The site addressed on the cyanobacterial methylmalonic aciduria and homocystinuria type D protein poses a problem of mixed chemistry. Its loops and helices place acidic and basic side chains beside exposed backbone and small hydrophobic patches, and a binder must cover that surface without stranding polar groups away from water.

Target sequence: MNPSETLTVKRNNQTFTVEISIHPPSDYVQEHLQELLPNWQNDSVSVIIFLQQTQMPLTEISPEVEAEKNILLDNFIRWSDLVANWLGDRDYPTDAFDPRTGYPRRSSPGTLSHKDVPAVHAALGYPIEKNGDCATIIHPLWGTAVYPSVMISAAPIPEILTALHSNLLDHG

Starting design, a helical minibinder of 71 residues: NIIEDVEKFIELLKKYVKNKGEDPEVNRELAFQYLKLREIFEEELKKTDDPEVAKQIKIIIYILDVIHRRQ

Structure prediction before any mutation:
Amino acid sequence: MNPSETLTVKRNNQTFTVEISIHPPSDYVQEHLQELLPNWQNDSVSVIIFLQQTQMPLTEISPEVEAEKNILLDNFIRWSDLVANWLGDRDYPTDAFDPRTGYPRRSSPGTLSHKDVPAVHAALGYPIEKNGDCATIIHPLWGTAVYPSVMISAAPIPEILTALHSNLLDHG
Amino acid sequence: NIIEDVEKFIELLKKYVKNKGEDPEVNRELAFQYLKLREIFEEELKKTDDPEVAKQIKIIIYILDVIHRRQ
Repeated sequence: MNPSETLTVKRNNQTFTVEISIHPPSDYVQEHLQELLPNWQNDSVSVIIFLQQTQMPLTEISPEVEAEKNILLDNFIRWSDLVANWLGDRDYPTDAFDPRTGYPRRSSPGTLSHKDVPAVHAALGYPIEKNGDCATIIHPLWGTAVYPSVMISAAPIPEILTALHSNLLDHG
Repeated sequence: NIIEDVEKFIELLKKYVKNKGEDPEVNRELAFQYLKLREIFEEELKKTDDPEVAKQIKIIIYILDVIHRRQ
């Protein structure tokens, strides 16, 4: 059973759930680590999957959907920076894949980009709905009203859990 | 300069279309050029105090986002 945590975000007098879970890398990430993160020397990594509940399904192309995606992106950037700073200060290589591009936000990019939707499918088994060239996760409770984003870390799982609790989940 | 950055984005888009999205170096360069342009327009949005100019910059950013997602 993979470690998981839940946090909540209040927006517009509504409460939204964020699920955070820690997994071994998928076969794709394991096989292509050097092509994703060419300057990493680490053989053992974990992926940290963030699933944010969204105000609406993210399947349409509209200014409203793009504005929602930008809010969710800003949340992920803020949270992932806190976690990556905390773990990096302890000499654990840690990064986030930019959900817009799949390239690492801190490390030098390689020849491959990370794909968040397939990563969630591999780790959690959630189905994928395809809409043309775009793919969306189908969350068991939220349907397609979900925004996936992924961090990667060479830290041991207990240190990742500590980083999450200290930076995102404590009662501050 | 922004003109050069836009010209580079267009050049990369042409290569992306020509290569049918199968050249990893073009794909990476295009993604980072998209991010660069988006940041430039976001910074311009922060600087403007004219609401009509701000509206037009938001439209530009939206168009960039749509172009990016269709790749």

All structures and effects described here come from computer prediction of the interface, and none is measured. Each variant is made from, and compared with, the best design so far, called the parent.

## Variant 1: R28Q, F32Y, H68N

With R28Q and F32Y in helix 2 and H68N in helix 3, computed binding is essentially unchanged. Binder Gln28 keeps the arginine's packing on target Tyr103 and Pro109 and its hydrogen bond to the Gly110 backbone, but loses a backbone hydrogen bond with Tyr103. Binder Tyr32 makes no consistent contact, while Asn68 inherits the histidine's bond to the target Arg100 backbone. The swaps are not kept.

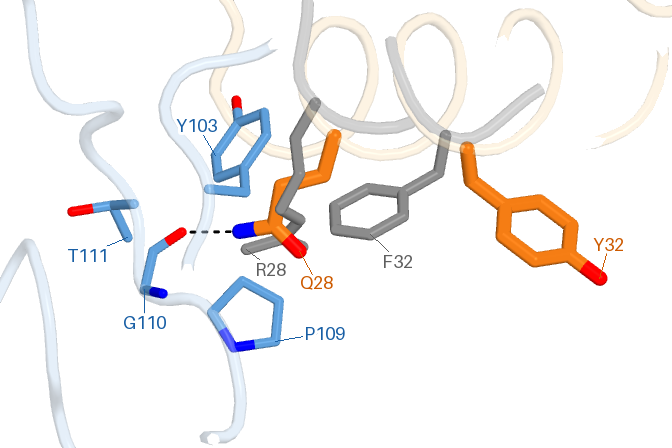
R28Q and F32Y near target Tyr103, Pro109, Gly110 and Thr111, with old side chains gray, new ones orange and target residues blue. Only one of the repeated predictions is pictured each time, with dashes for its possible hydrogen bonds; the text follows the consensus of the predictions, so the two can differ.

## Variant 2: Y62F

The helix 3 swap Y62F leaves the modelled interface about as good as before, and the parent stays. Either ring rests against target Ser62, Pro63 and Glu66, suggesting that the hydroxyl adds little.

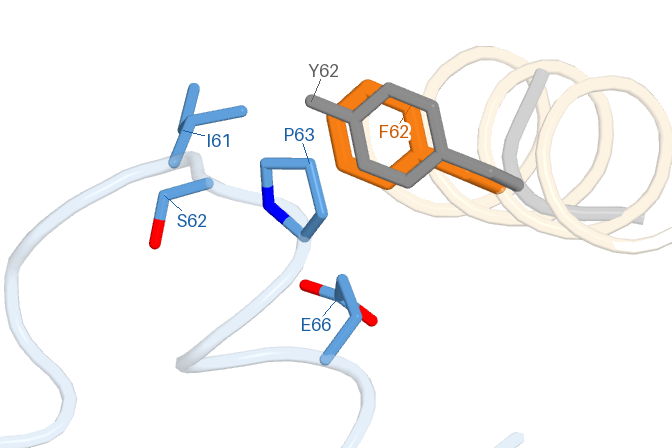
Y62F beside target Ile61, Ser62, Pro63 and Glu66.

## Variant 3: L35Q

With L35Q in helix 2, the design is predicted to bind far worse. Binder Leu35 lies against target Arg100 and Thr101, whereas the variant cannot be placed reliably on the target. Leucine probably covers the nonpolar parts of those residues, where an amide would be costly to bury.

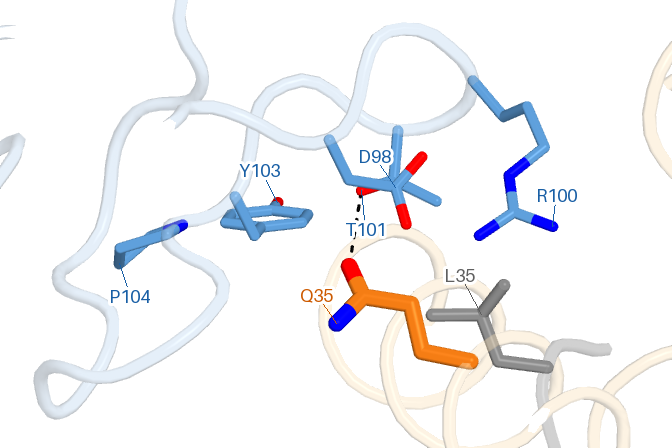
L35Q with target Asp98, Arg100, Thr101 and Tyr103.

## Variant 4: F32Y

When F32Y is made alone, computed binding goes down. Both rings contact target Tyr103 and Pro109, so the contacts do not explain the loss. The hydroxyl may be awkward to accommodate, although the same swap brings no net penalty alongside the other changes in variant 1.

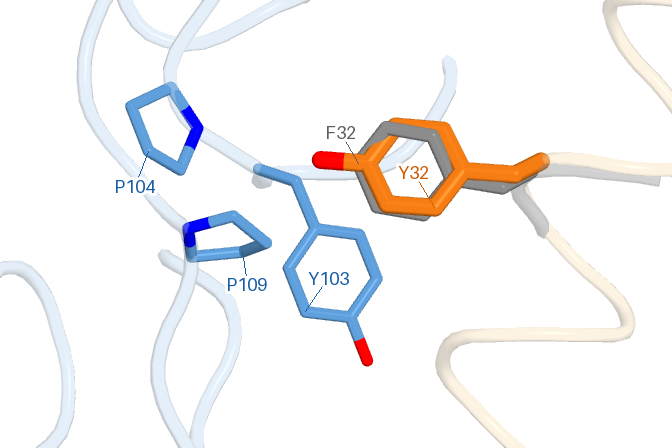
F32Y next to target Tyr103, Pro104 and Pro109.

## Variant 5: A31S, D65Y, R70P

This variant combines A31S in helix 2, D65Y in helix 3 and R70P in the tail, and the modelled interface deteriorates sharply. In the parent, Ala31 sits against target Thr101 and Tyr103, binder Asp65 lies near target Glu66, and binder Arg70 grazes target Ile61 and Asp133. No dependable arrangement emerges for the variant. Added polarity, added bulk or proline's backbone restriction could each be responsible.

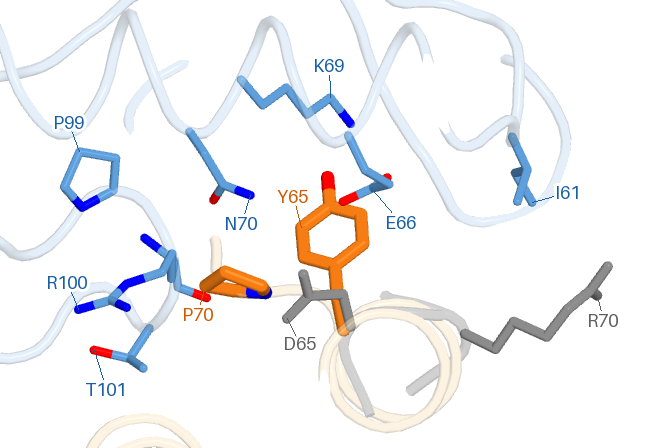
D65Y and R70P laid onto the parent's pose, near target Ile61, Glu66, Arg100 and Thr101.

## Variant 6: D5E

D5E, in helix 1, makes no appreciable difference to computed binding and is not retained. The charge is conserved, and neither side chain has a lasting contact with the target.

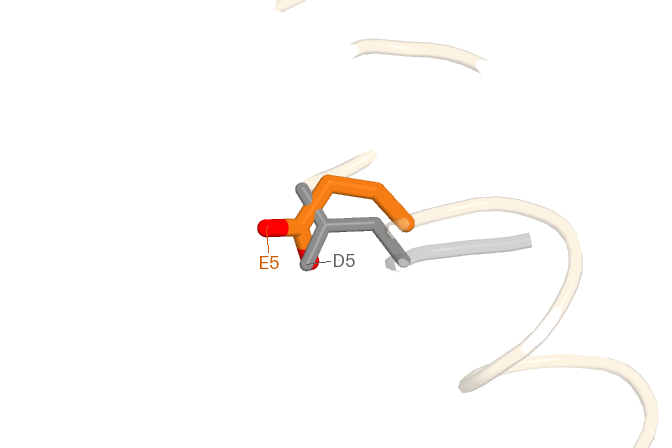
D5E, with no target residue near enough to draw.

## Variant 7: D65E

The D65E variant is predicted to bind worse. Binder Asp65 already sits close to another acid, target Glu66, and with glutamate the binder's placement becomes uncertain. A longer side chain might aggravate the repulsion, but there is no trustworthy geometry to confirm this.

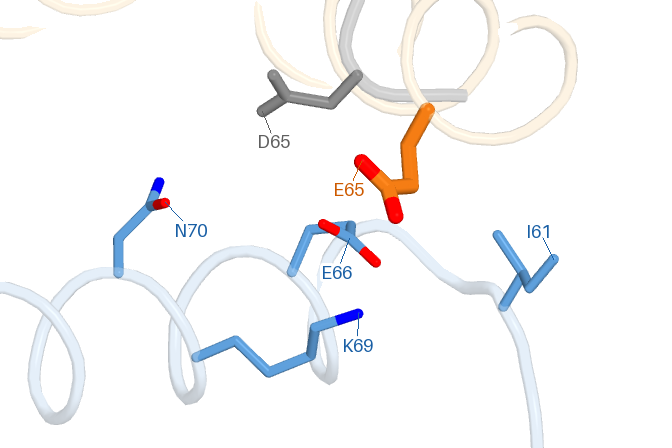
D65E near target Ile61, Glu66, Lys69 and Asn70.

## Variant 8: F32D, L35G

Pairing F32D with L35G sends computed binding steeply down. The parent's Phe32 covers target Tyr103 and Pro109, and its Leu35 covers target Arg100 and Thr101; the variant has no well-defined position. Stripping hydrophobic surface from helix 2 is a likely cause, and glycine may also loosen the helix, though the two swaps cannot be separated here.

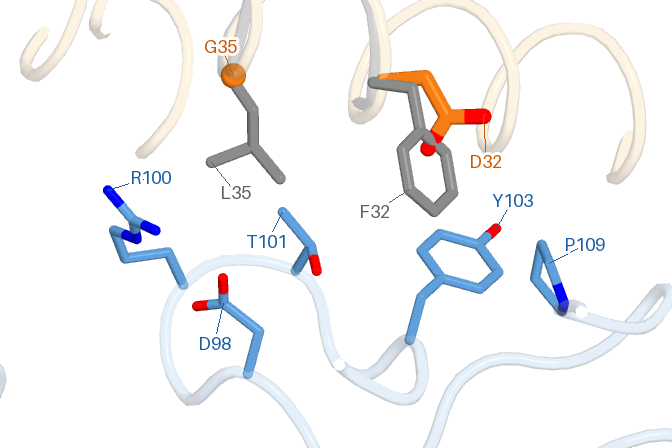
L35G and F32D laid onto the parent's pose, with target Arg100, Thr101, Tyr103 and Pro109.

## Variant 9: P24R, Y62F

With P24R in helix 2 and Y62F in helix 3, the modelled interface improves, making this the new parent. Binder Pro24 only packs against target Thr111. The arginine also hydrogen-bonds to that threonine, reaches target Leu112 and forms a salt bridge with target Glu35. Elsewhere, binder Arg28 gains a bond to the target Pro109 backbone, and binder Arg69 meets target Cys134. Since Y62F preserves its contacts and is neutral alone, P24R probably supplies the gain.

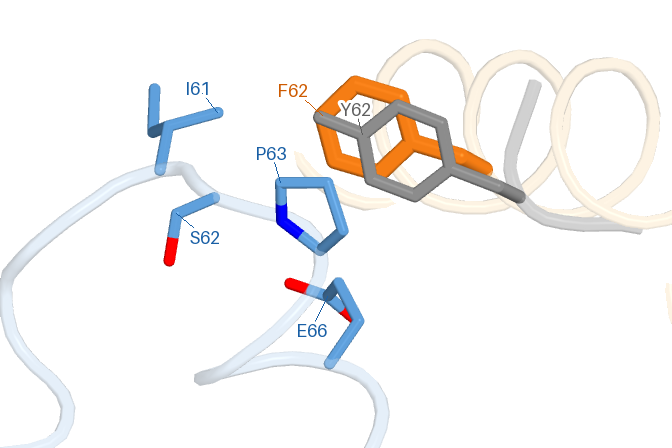
Y62F against target Ile61, Ser62, Pro63 and Glu66.

## Variant 10: R70M

After the tail swap R70M, computed binding holds roughly level, and the parent stands. Binder Arg70 has a salt bridge to target Asp133, whereas methionine only brushes that residue and target Ile61. The bridge seems to contribute little in this parent, as is common for ion pairs exposed to water.

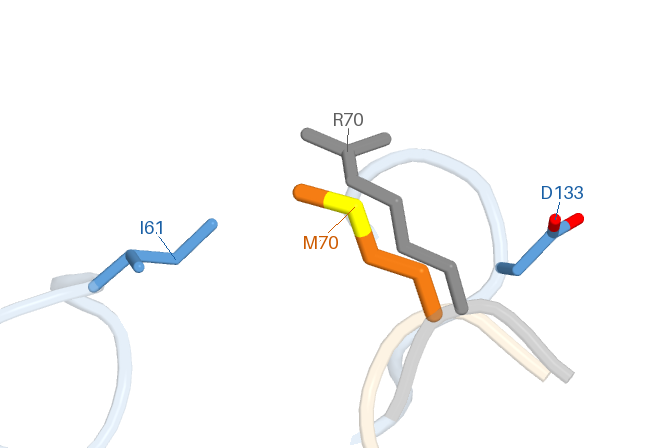
R70M near target Ile61 and Asp133.

## Variant 11: K55E, V66I, H68L

The helix 3 swaps K55E, V66I and H68L give a design that is predicted to bind better, and all are carried forward. Binder Val66 hardly reaches target Ile61, but the larger isoleucine packs against both Ile61 and target Glu66. Binder Leu68 gives up the histidine's hydrogen bond to the target Arg100 backbone and only skims that residue. Binder position 55 has no stable contact before or after. Fuller packing by isoleucine is a plausible explanation, but no variant isolates it.

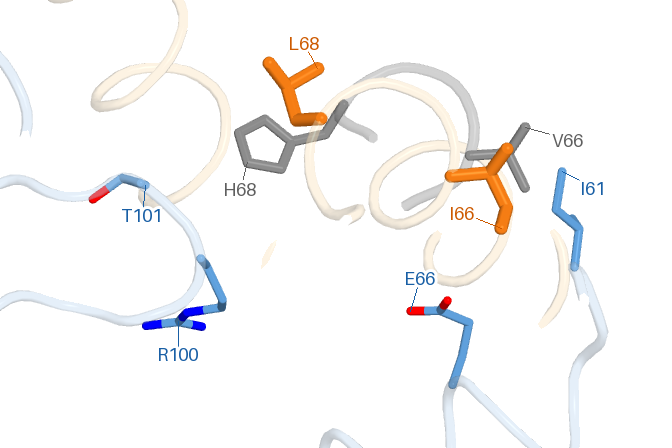
V66I and H68L with target Ile61, Glu66, Arg100 and Thr101.

## Variant 12: I67L

With I67L in helix 3, computed binding goes up markedly, and the variant becomes the parent. Neither isomer makes steady contact with the target. However, binder Arg69 now packs against target Lys69 and hydrogen-bonds to its backbone, and binder Arg28 adds packing on target Gly110, while binder Tyr34 leaves target Arg100. The effect appears indirect: leucine suits helices better than β-branched isoleucine and may settle the end of helix 3.

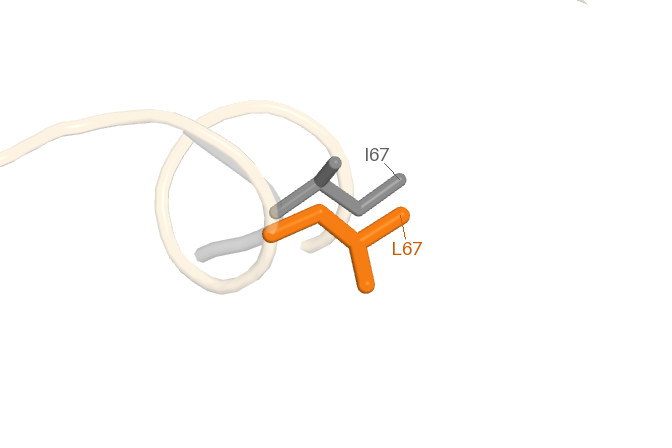
I67L, with no target residue within drawing distance.

## Variant 13: R69K

R69K conserves the tail's charge, and the modelled interface deteriorates severely. Binder Arg69 engages several target residues: it forms a salt bridge with Glu66, hydrogen-bonds to Asn70 and the Lys69 backbone, and packs against Lys69 and Arg100. The lysine variant finds no reliable placement. Charge alone appears insufficient, probably because an amine cannot span the partners that a broad guanidinium group can.

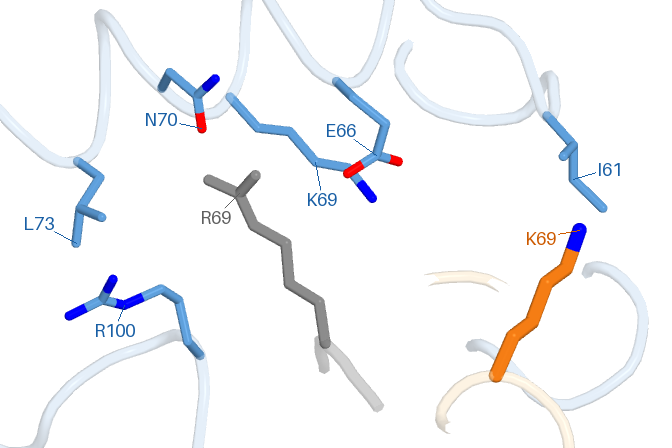
R69K laid onto the parent's pose, among target Glu66, Lys69, Asn70 and Arg100.

## Variant 14: F62Y, I66V, L68W

The reversions F62Y and I66V, together with L68W, yield a design predicted to bind much worse. Binder Tyr62 keeps the phenylalanine's contacts, and binder Val66 retains target Ile61 but loses target Glu66. Binder Trp68 gains a hydrogen bond to the target Arg100 backbone. Meanwhile, binder Arg69 loses its bonds to target Asn70 and the Lys69 backbone and sits near that lysine's positive charge. This disturbance may explain the drop, though no single swap can be blamed.

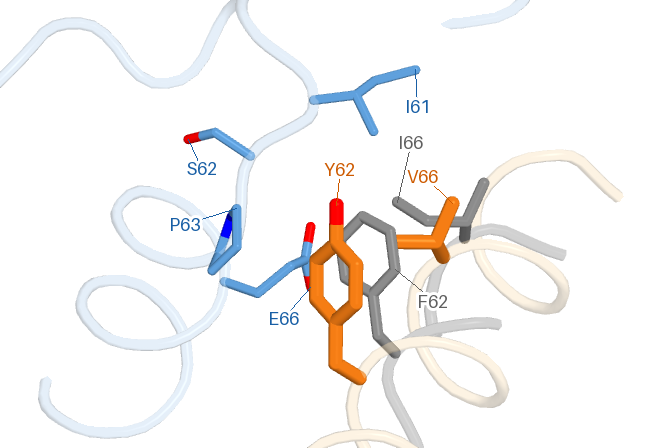
F62Y and I66V beside target Ile61, Ser62, Pro63 and Glu66.

## Variant 15: R24L, R28K, R69K

When R24L, R28K and R69K replace three arginines, computed binding goes down a long way. Binder Leu24 loses the salt bridge to target Glu35 and the hydrogen bond to target Thr111. Binder Lys28 still packs against target Tyr103 and Pro109 but keeps only the hydrogen bond to the Gly110 backbone. Binder Lys69 loses the arginine's network and lies near the like-charged target Lys69. Packing shifts elsewhere, and binder Arg70 loses a backbone bond with target Arg100. Lost polar contacts probably drive the decline, with each swap's share unresolved.

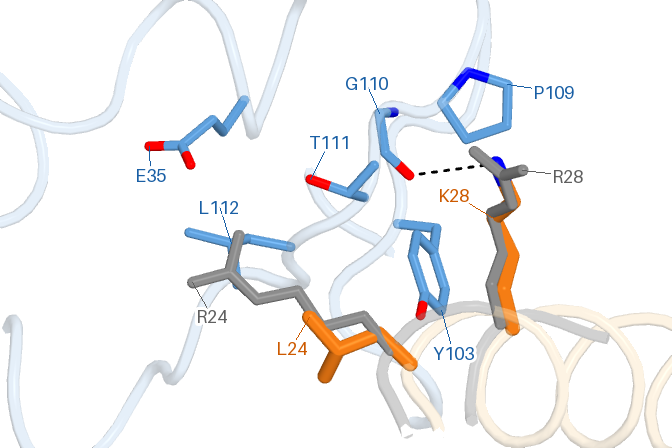
R28K and R24L with target Glu35, Tyr103, Pro109, Gly110 and Thr111.

## What the predictions favor

The best design overall is variant 12, which carries P24R, K55E, Y62F, V66I, I67L and H68L and is predicted to bind far better than the start.

Final sequence: NIIEDVEKFIELLKKYVKNKGEDREVNRELAFQYLKLREIFEEELKKTDDPEVAEQIKIIIFILDILLRRQ

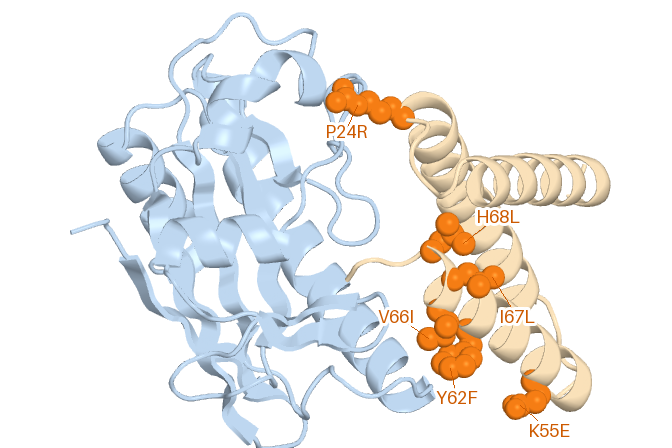
The final complex, with the target pale blue, the binder pale orange and side chains that differ from the start as orange spheres.

Along binder helix 2, the predictions favor a nonpolar face of Ala31, Phe32 and Leu35 over target Arg100, Thr101, Tyr103 and Pro109. Beside it, binder Arg24 pairs with target Glu35, and binder Arg28 bonds to the target's loop backbone, although glutamine at 28 is tolerated in one combination.

On helix 3, they favor an aromatic ring at 62, leucine at 67 despite its lack of direct contact and, less certainly, isoleucine at 66 against target Ile61. In the tail, they strongly prefer arginine at 69 to link target Glu66, Lys69 and Asn70. In the confidently modelled final complex, binder Arg70 and Gln71 also pair backbone to backbone with target Arg100 and Pro99, though no swap tests them in that setting.

The changes to avoid, on these predictions, are polar replacements for binder Phe32 or Leu35, a longer acid at 65 beside target Glu66, and lysine in place of binder Arg69.